The target was the HTH-type transcriptional regulator AdhR.

Target sequence: MRISEAATISGLSADTIRYYEKSGLVPAIKRGPDRLRRFSPENIEWLTLLYWLRKTGMPMKEMRRFAELYRQGASSIPERKAVLLRHEVRLRERRADLDQCSKVLAYKIETYKKIEGDLS

Starting antibody Fv, numbered sequentially along each chain: VH: QVQLVQSGAEVKKPGASVKVSCKGSGYFGYFFAYHWVRQAPGQRLEWIGEIIPMFNSIKYNQKFKGRVTLTVDISASTAYMELSSLRSEDTAVYYCARGPGPPNKYIGMDIWGQGTLVTVSS VL: DVVMTQSPLSLPVTPGEPASISCRSSQSLVSSDGNSYLNWYLQKPGQSPQLLIYGASNRFSGVPDRFSGSGSGTDFTLKISRVEAEDVGVYYCMQSLQTPPTFGQGTKVEIK

All structures and binding outcomes described here came from a prediction model, and none was measured.

## Step 1: heavy-chain Y27V/Y30N

In the starting design, the first baseline, heavy-chain Y27 lay against target M1, P41, I44 and E45 and hydrogen-bonded to E45, which its CDR-H1 neighbor Y30 only grazed. Predicted affinity was essentially unchanged, and the changes were dropped. V27 merely brushed target E42, while the N30 backbone hydrogen-bonded to E45, perhaps offsetting the lost packing.

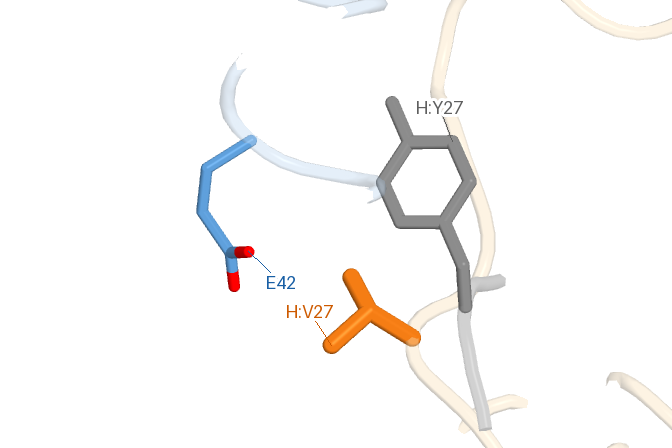
Heavy-chain Y27V near target E42, with the old binder laid onto the new pose (in close-ups, old side chains are gray, new ones orange and target residues blue). The close-ups each come from a single predicted structure, whose polar contacts are dashed; a bond that most other predictions lack is treated as absent in the text.

## Step 2: heavy-chain A33P/I107R

Heavy-chain A33 in CDR-H1 had no lasting target contact, and I107 in CDR-H3 rested on target T8. The pair came out behind in the prediction. No reliable pose emerged, so contacts could not explain the result, although proline may have distorted CDR-H1.

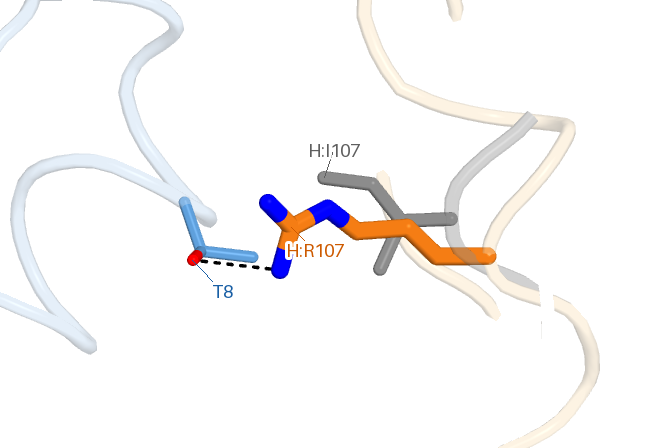
Heavy-chain I107R beside target T8.

## Step 3: heavy-chain Y27F/N104F

These changes removed the heavy-chain Y27 hydroxyl and the amide of N104 in CDR-H3, residues that hydrogen-bonded to target E45 and the T8 backbone, respectively. The calculation disfavored the variant and could not place it with confidence. Phenylalanine has no polar group to offer, so either change could have been responsible.

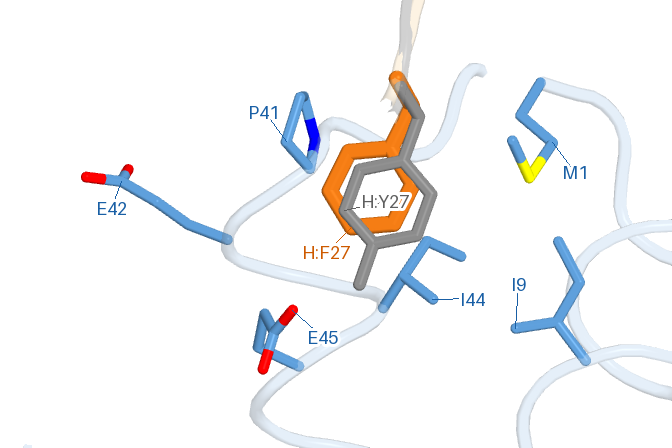
Heavy-chain Y27F laid onto the earlier pose, near target M1, P41, I44 and E45.

## Step 4: heavy-chain F31R/P103Y

Heavy-chain F31 in CDR-H1 leaned on target E45 and T48, while P103 in CDR-H3 sat against target G11 and Y51. Predicted affinity decreased sharply, and the binding mode became uncertain. Trading an aromatic ring for a charge, or a compact proline for bulky tyrosine, could each have spoiled the fit.

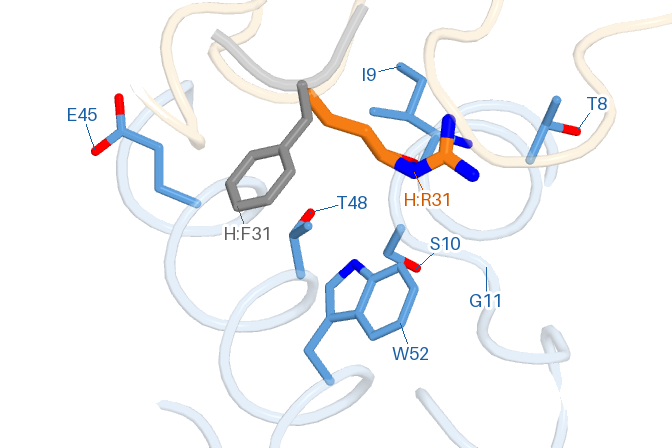
Heavy-chain F31R with target residues including I9, E45, T48 and W52.

## Step 5: heavy-chain M54R/light-chain V30L

Neither heavy-chain M54 in CDR-H2 nor light-chain V30 in CDR-L1 touched the target consistently. The variant came out ahead in the prediction and became the baseline.

R54 formed a salt bridge with target E45 and both hydrogen-bonded to and lay against T48. L30 still made no steady contact, so arginine was the likelier cause. The pose also shifted: heavy-chain F28 met target M1, S40 and P41, while heavy-chain Y27 released target E45 and heavy-chain F31 left target T48.

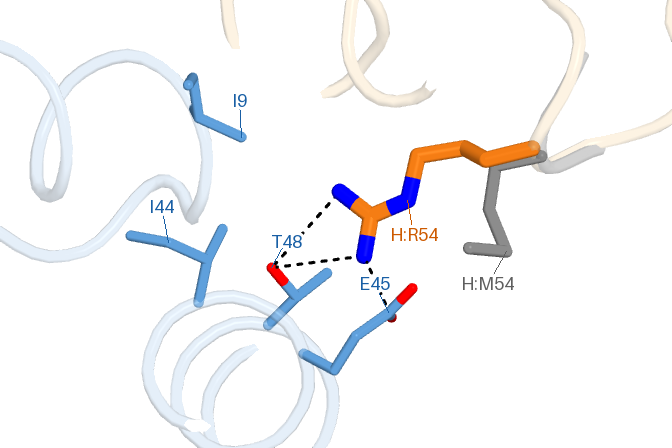
Heavy-chain M54R near target I9, I44, E45 and T48, with the old binder laid onto the new pose.

## Step 6: heavy-chain G29F/G101P

Both glycines, in CDR-H1 and CDR-H3 respectively, lacked stable target contacts. Predicted affinity increased, and both changes were carried forward. Heavy-chain P101 settled against target I9, whereas F29 found no steady partner. Replacing flexible glycines may have stiffened the loops as well as adding a hydrophobic contact, but the two changes were not separated.

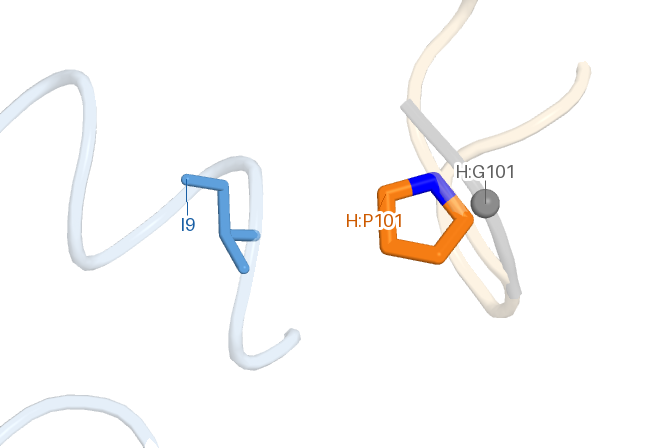
Heavy-chain G101P beside target I9.

## Step 7: heavy-chain Y30N/F31L/P103I

By now heavy-chain F31 nestled among target I9, P41, I44 and E45. Heavy-chain P103 met target G11, Y51 and W52, and Y30 skimmed target E45. The calculation strongly disfavored the trio and gave no trustworthy pose. Since Y30N had appeared in a neutral pair, suspicion fell on the other changes, suggesting that shape mattered beyond hydrophobicity.

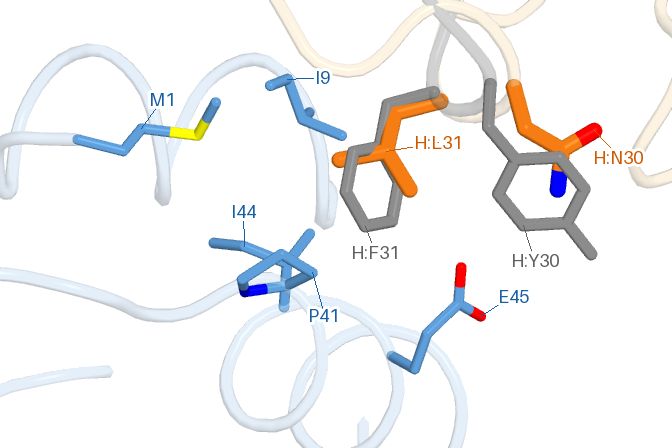
Heavy-chain Y30N/F31L with target M1, I9, P41, I44 and E45.

## Step 8: heavy-chain F28I/P102F

Heavy-chain F28 covered target M1 and P41, and P102 in CDR-H3 lightly touched target I9 and W52. This variant fell far behind the baseline in the prediction. With no dependable pose to inspect, losing the flat ring at 28 and losing proline's backbone restraint at 102 were both plausible causes.

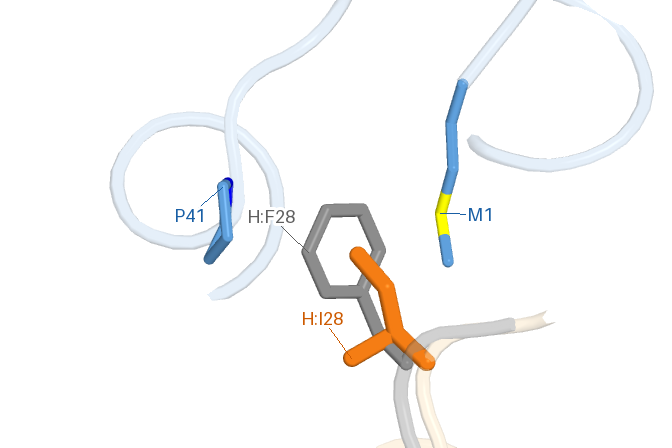
Heavy-chain F28I beside target M1 and P41.

## Step 9: heavy-chain F28M/N104Y

Here methionine replaced the ring lying on target M1 and P41, and tyrosine replaced the asparagine bonded to the target T8 backbone. A large decrease in predicted affinity followed, with no well-defined pose. Flexible methionine may have been a poor substitute for a ring, or tyrosine too large for heavy-chain position 104.

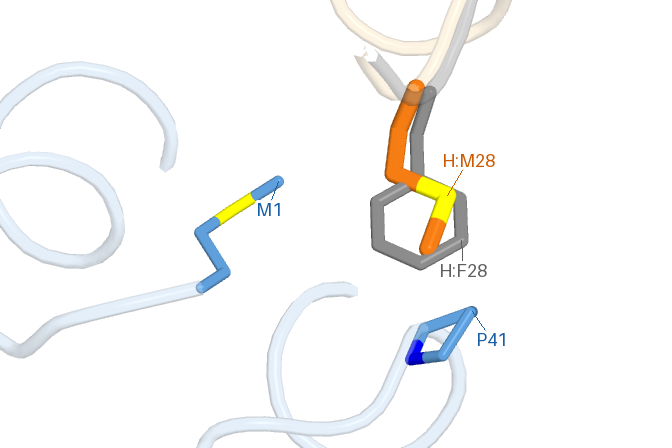
Heavy-chain F28M laid onto the earlier pose, beside target M1 and P41.

## Step 10: heavy-chain F28Y/F32Y

Two CDR-H1 rings each acquired a hydroxyl: F28, on target M1 and P41, and F32, on target I9. The pair was favored by the calculation and became the baseline. Both rings kept their partners, and heavy-chain Y32 added packing and a hydrogen bond with target E5, while heavy-chain F31 reached target M1. The gain probably came from adding a polar bond without sacrificing aromatic packing.

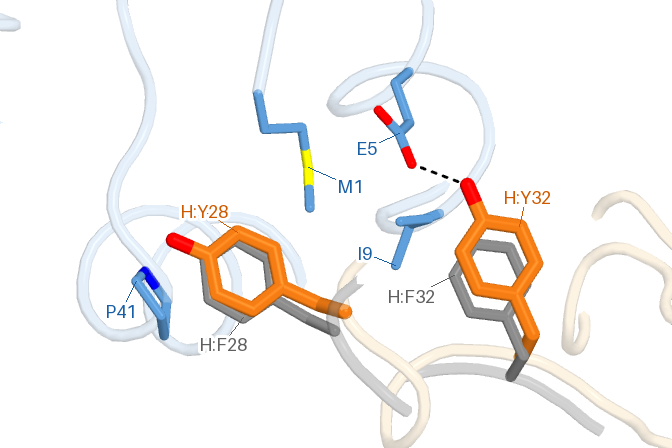
Heavy-chain F28Y/F32Y with target M1, E5, I9 and P41.

## Step 11: heavy-chain I107R/M109F

In CDR-H3, I107 now only brushed target T8, and M109 had no regular contact. The prediction came out about level, so the baseline stood. The new side chains engaged the target no more than the old ones, suggesting that these positions were peripheral.

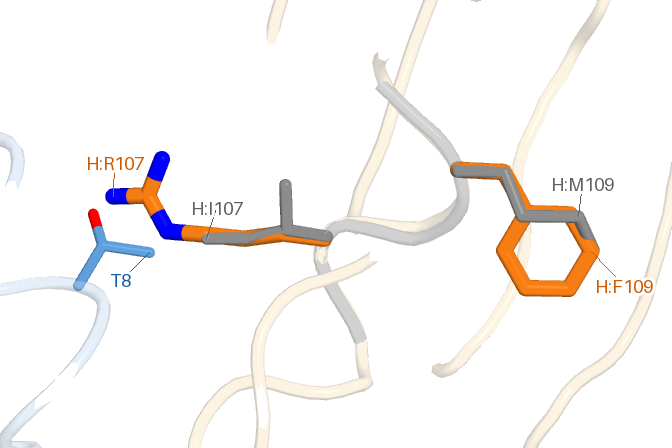
Heavy-chain I107R/M109F with target T8.

## Step 12: heavy-chain R54K/N104M

Heavy-chain R54 held target E45 and T48, and N104 bonded to the target T8 backbone. Predicted affinity decreased. K54 preserved the salt bridge and hydrogen bond but lost the packing against T48, while M104 exchanged its hydrogen bond for packing on target T8 and G11. Arginine's broad guanidinium group, asparagine's small amide, or both may have fitted better.

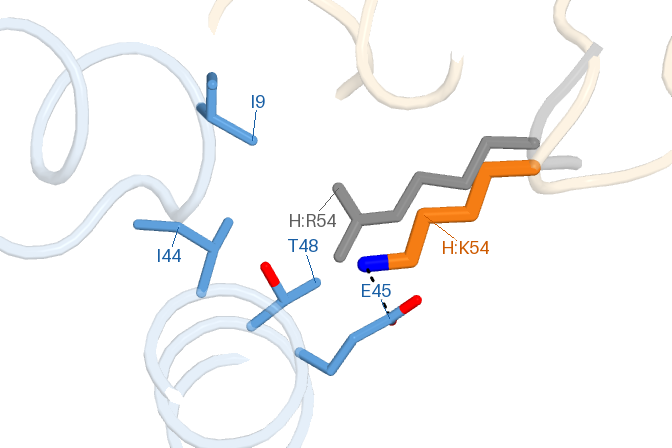
Heavy-chain R54K with target I9, I44, E45 and T48.

## Step 13: heavy-chain Y28H/F31Q

Heavy-chain Y28 lay over target M1 and P41, and F31 contacted both along with target I9, I44 and E45. The variant came out behind in the prediction. H28 kept its partners, but Q31 retained only I44. The lost phenyl ring was therefore the likelier cause, and extra contacts from heavy-chain R54 to target I44 and E45 did not make up the deficit.

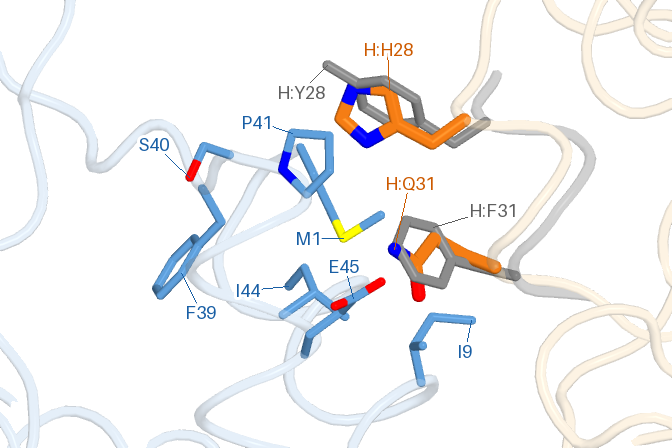
Heavy-chain Y28H/F31Q with target residues including M1, I9, P41, I44 and E45.

## Step 14: heavy-chain Y30R/K105R/I107R

Heavy-chain Y30 and I107 made glancing contacts with target E45 and T8, respectively, and K105 in CDR-H3 made none that persisted. Predicted affinity increased, making this the baseline. R30 formed a salt bridge with target E45, joining heavy-chain R54 on that carboxylate. R105 and R107 gained no contacts, so the new charge pair was the simplest explanation, though it was not tested alone.

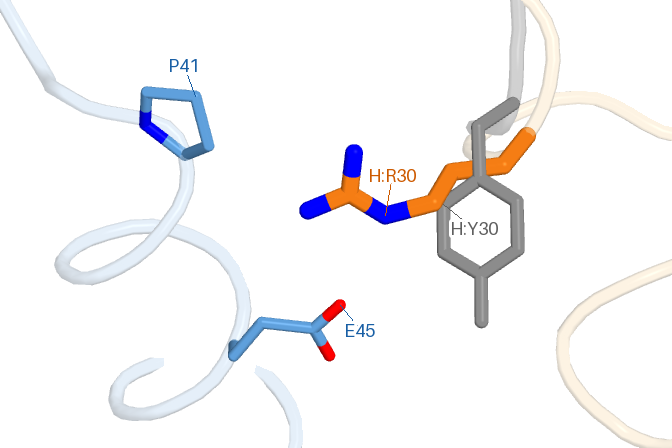
Heavy-chain Y30R with target P41 and E45.

## Step 15: heavy-chain Y28D/F31P/P100R

Heavy-chain Y28 and F31 covered the target patch around M1 and P41, while P100 in CDR-H3 rested on target T8. The combination was heavily disfavored by the calculation. R100 kept T8 and gained a salt bridge with target E5, but D28 and P31 scarcely reached the patch. A new charge pair apparently could not repay the loss of both rings.

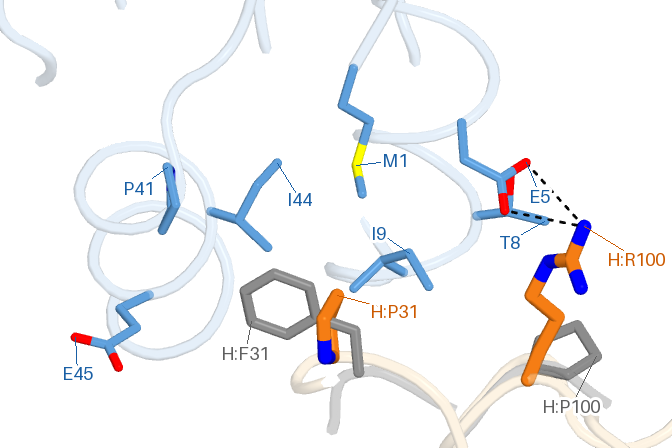
Heavy-chain F31P/P100R with target M1, E5, T8, I9, P41, I44 and E45.

## Step 16: heavy-chain N104W/R107T

Heavy-chain N104 hydrogen-bonded to the backbone of target T8, a residue that heavy-chain R107 just touched. The prediction put the variant far behind. W104 bonded to the target A7 and T8 backbones and lay against T8 and G11, while heavy-chain T107 and P100 lost touch with T8. These contacts did not readily explain so large a drop, although tryptophan may have displaced the loop.

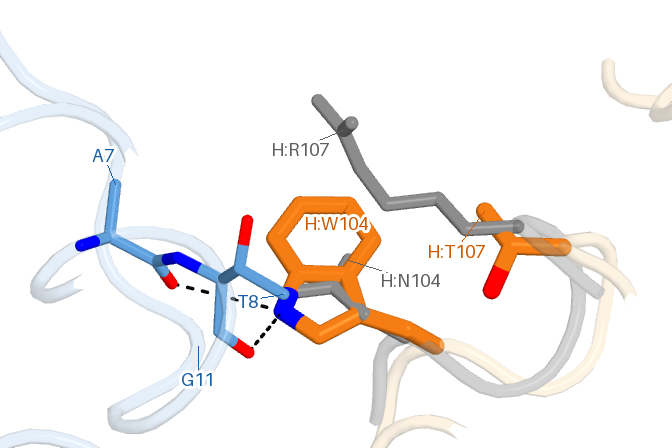
Heavy-chain N104W/R107T with target A7, T8 and G11.

## The final design and the target's preferences

The best design came from step 14 and stood far ahead of the start in the prediction. It carried heavy-chain F28Y/G29F/Y30R/F32Y/M54R/G101P/K105R/I107R and light-chain V30L.

Final sequence: VH: QVQLVQSGAEVKKPGASVKVSCKGSGYYFRFYAYHWVRQAPGQRLEWIGEIIPRFNSIKYNQKFKGRVTLTVDISASTAYMELSSLRSEDTAVYYCARGPPPPNRYRGMDIWGQGTLVTVSS VL: DVVMTQSPLSLPVTPGEPASISCRSSQSLLSSDGNSYLNWYLQKPGQSPQLLIYGASNRFSGVPDRFSGSGSGTDFTLKISRVEAEDVGVYYCMQSLQTPPTFGQGTKVEIK

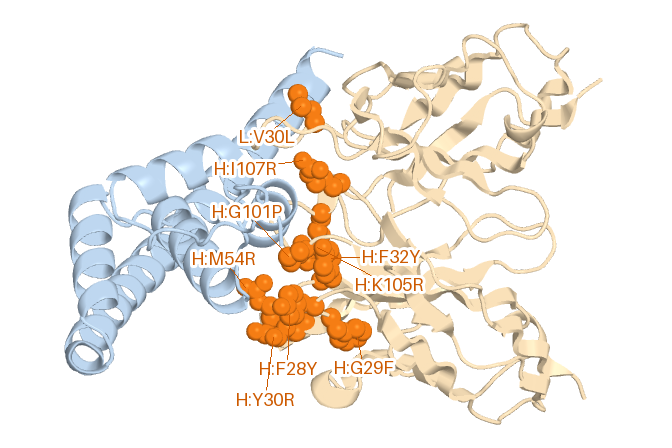
The final complex, with the target pale blue, the binder pale orange and side chains that differ from the start as orange spheres.

The heavy chain carried the modelled interface, though preferences at single positions remained inferences because changes always came in groups. The predictions favored aromatic rings at heavy-chain 28 and 31 over the hydrophobic target patch of M1, I9, P41 and I44, and tyrosine at 32 to reach target E5. They also favored arginines at heavy-chain 30 and 54 around target E45, the latter engaging T48 too. In CDR-H3, they favored prolines at 100 to 103 against target T8, I9, G11, Y51 and W52, followed by a small polar asparagine at 104 for the T8 backbone.

By the same predictions, the changes to avoid were replacing heavy-chain F31, putting a nonaromatic residue at 28, exchanging those prolines for larger residues, and enlarging N104, even where the substitute made new contacts.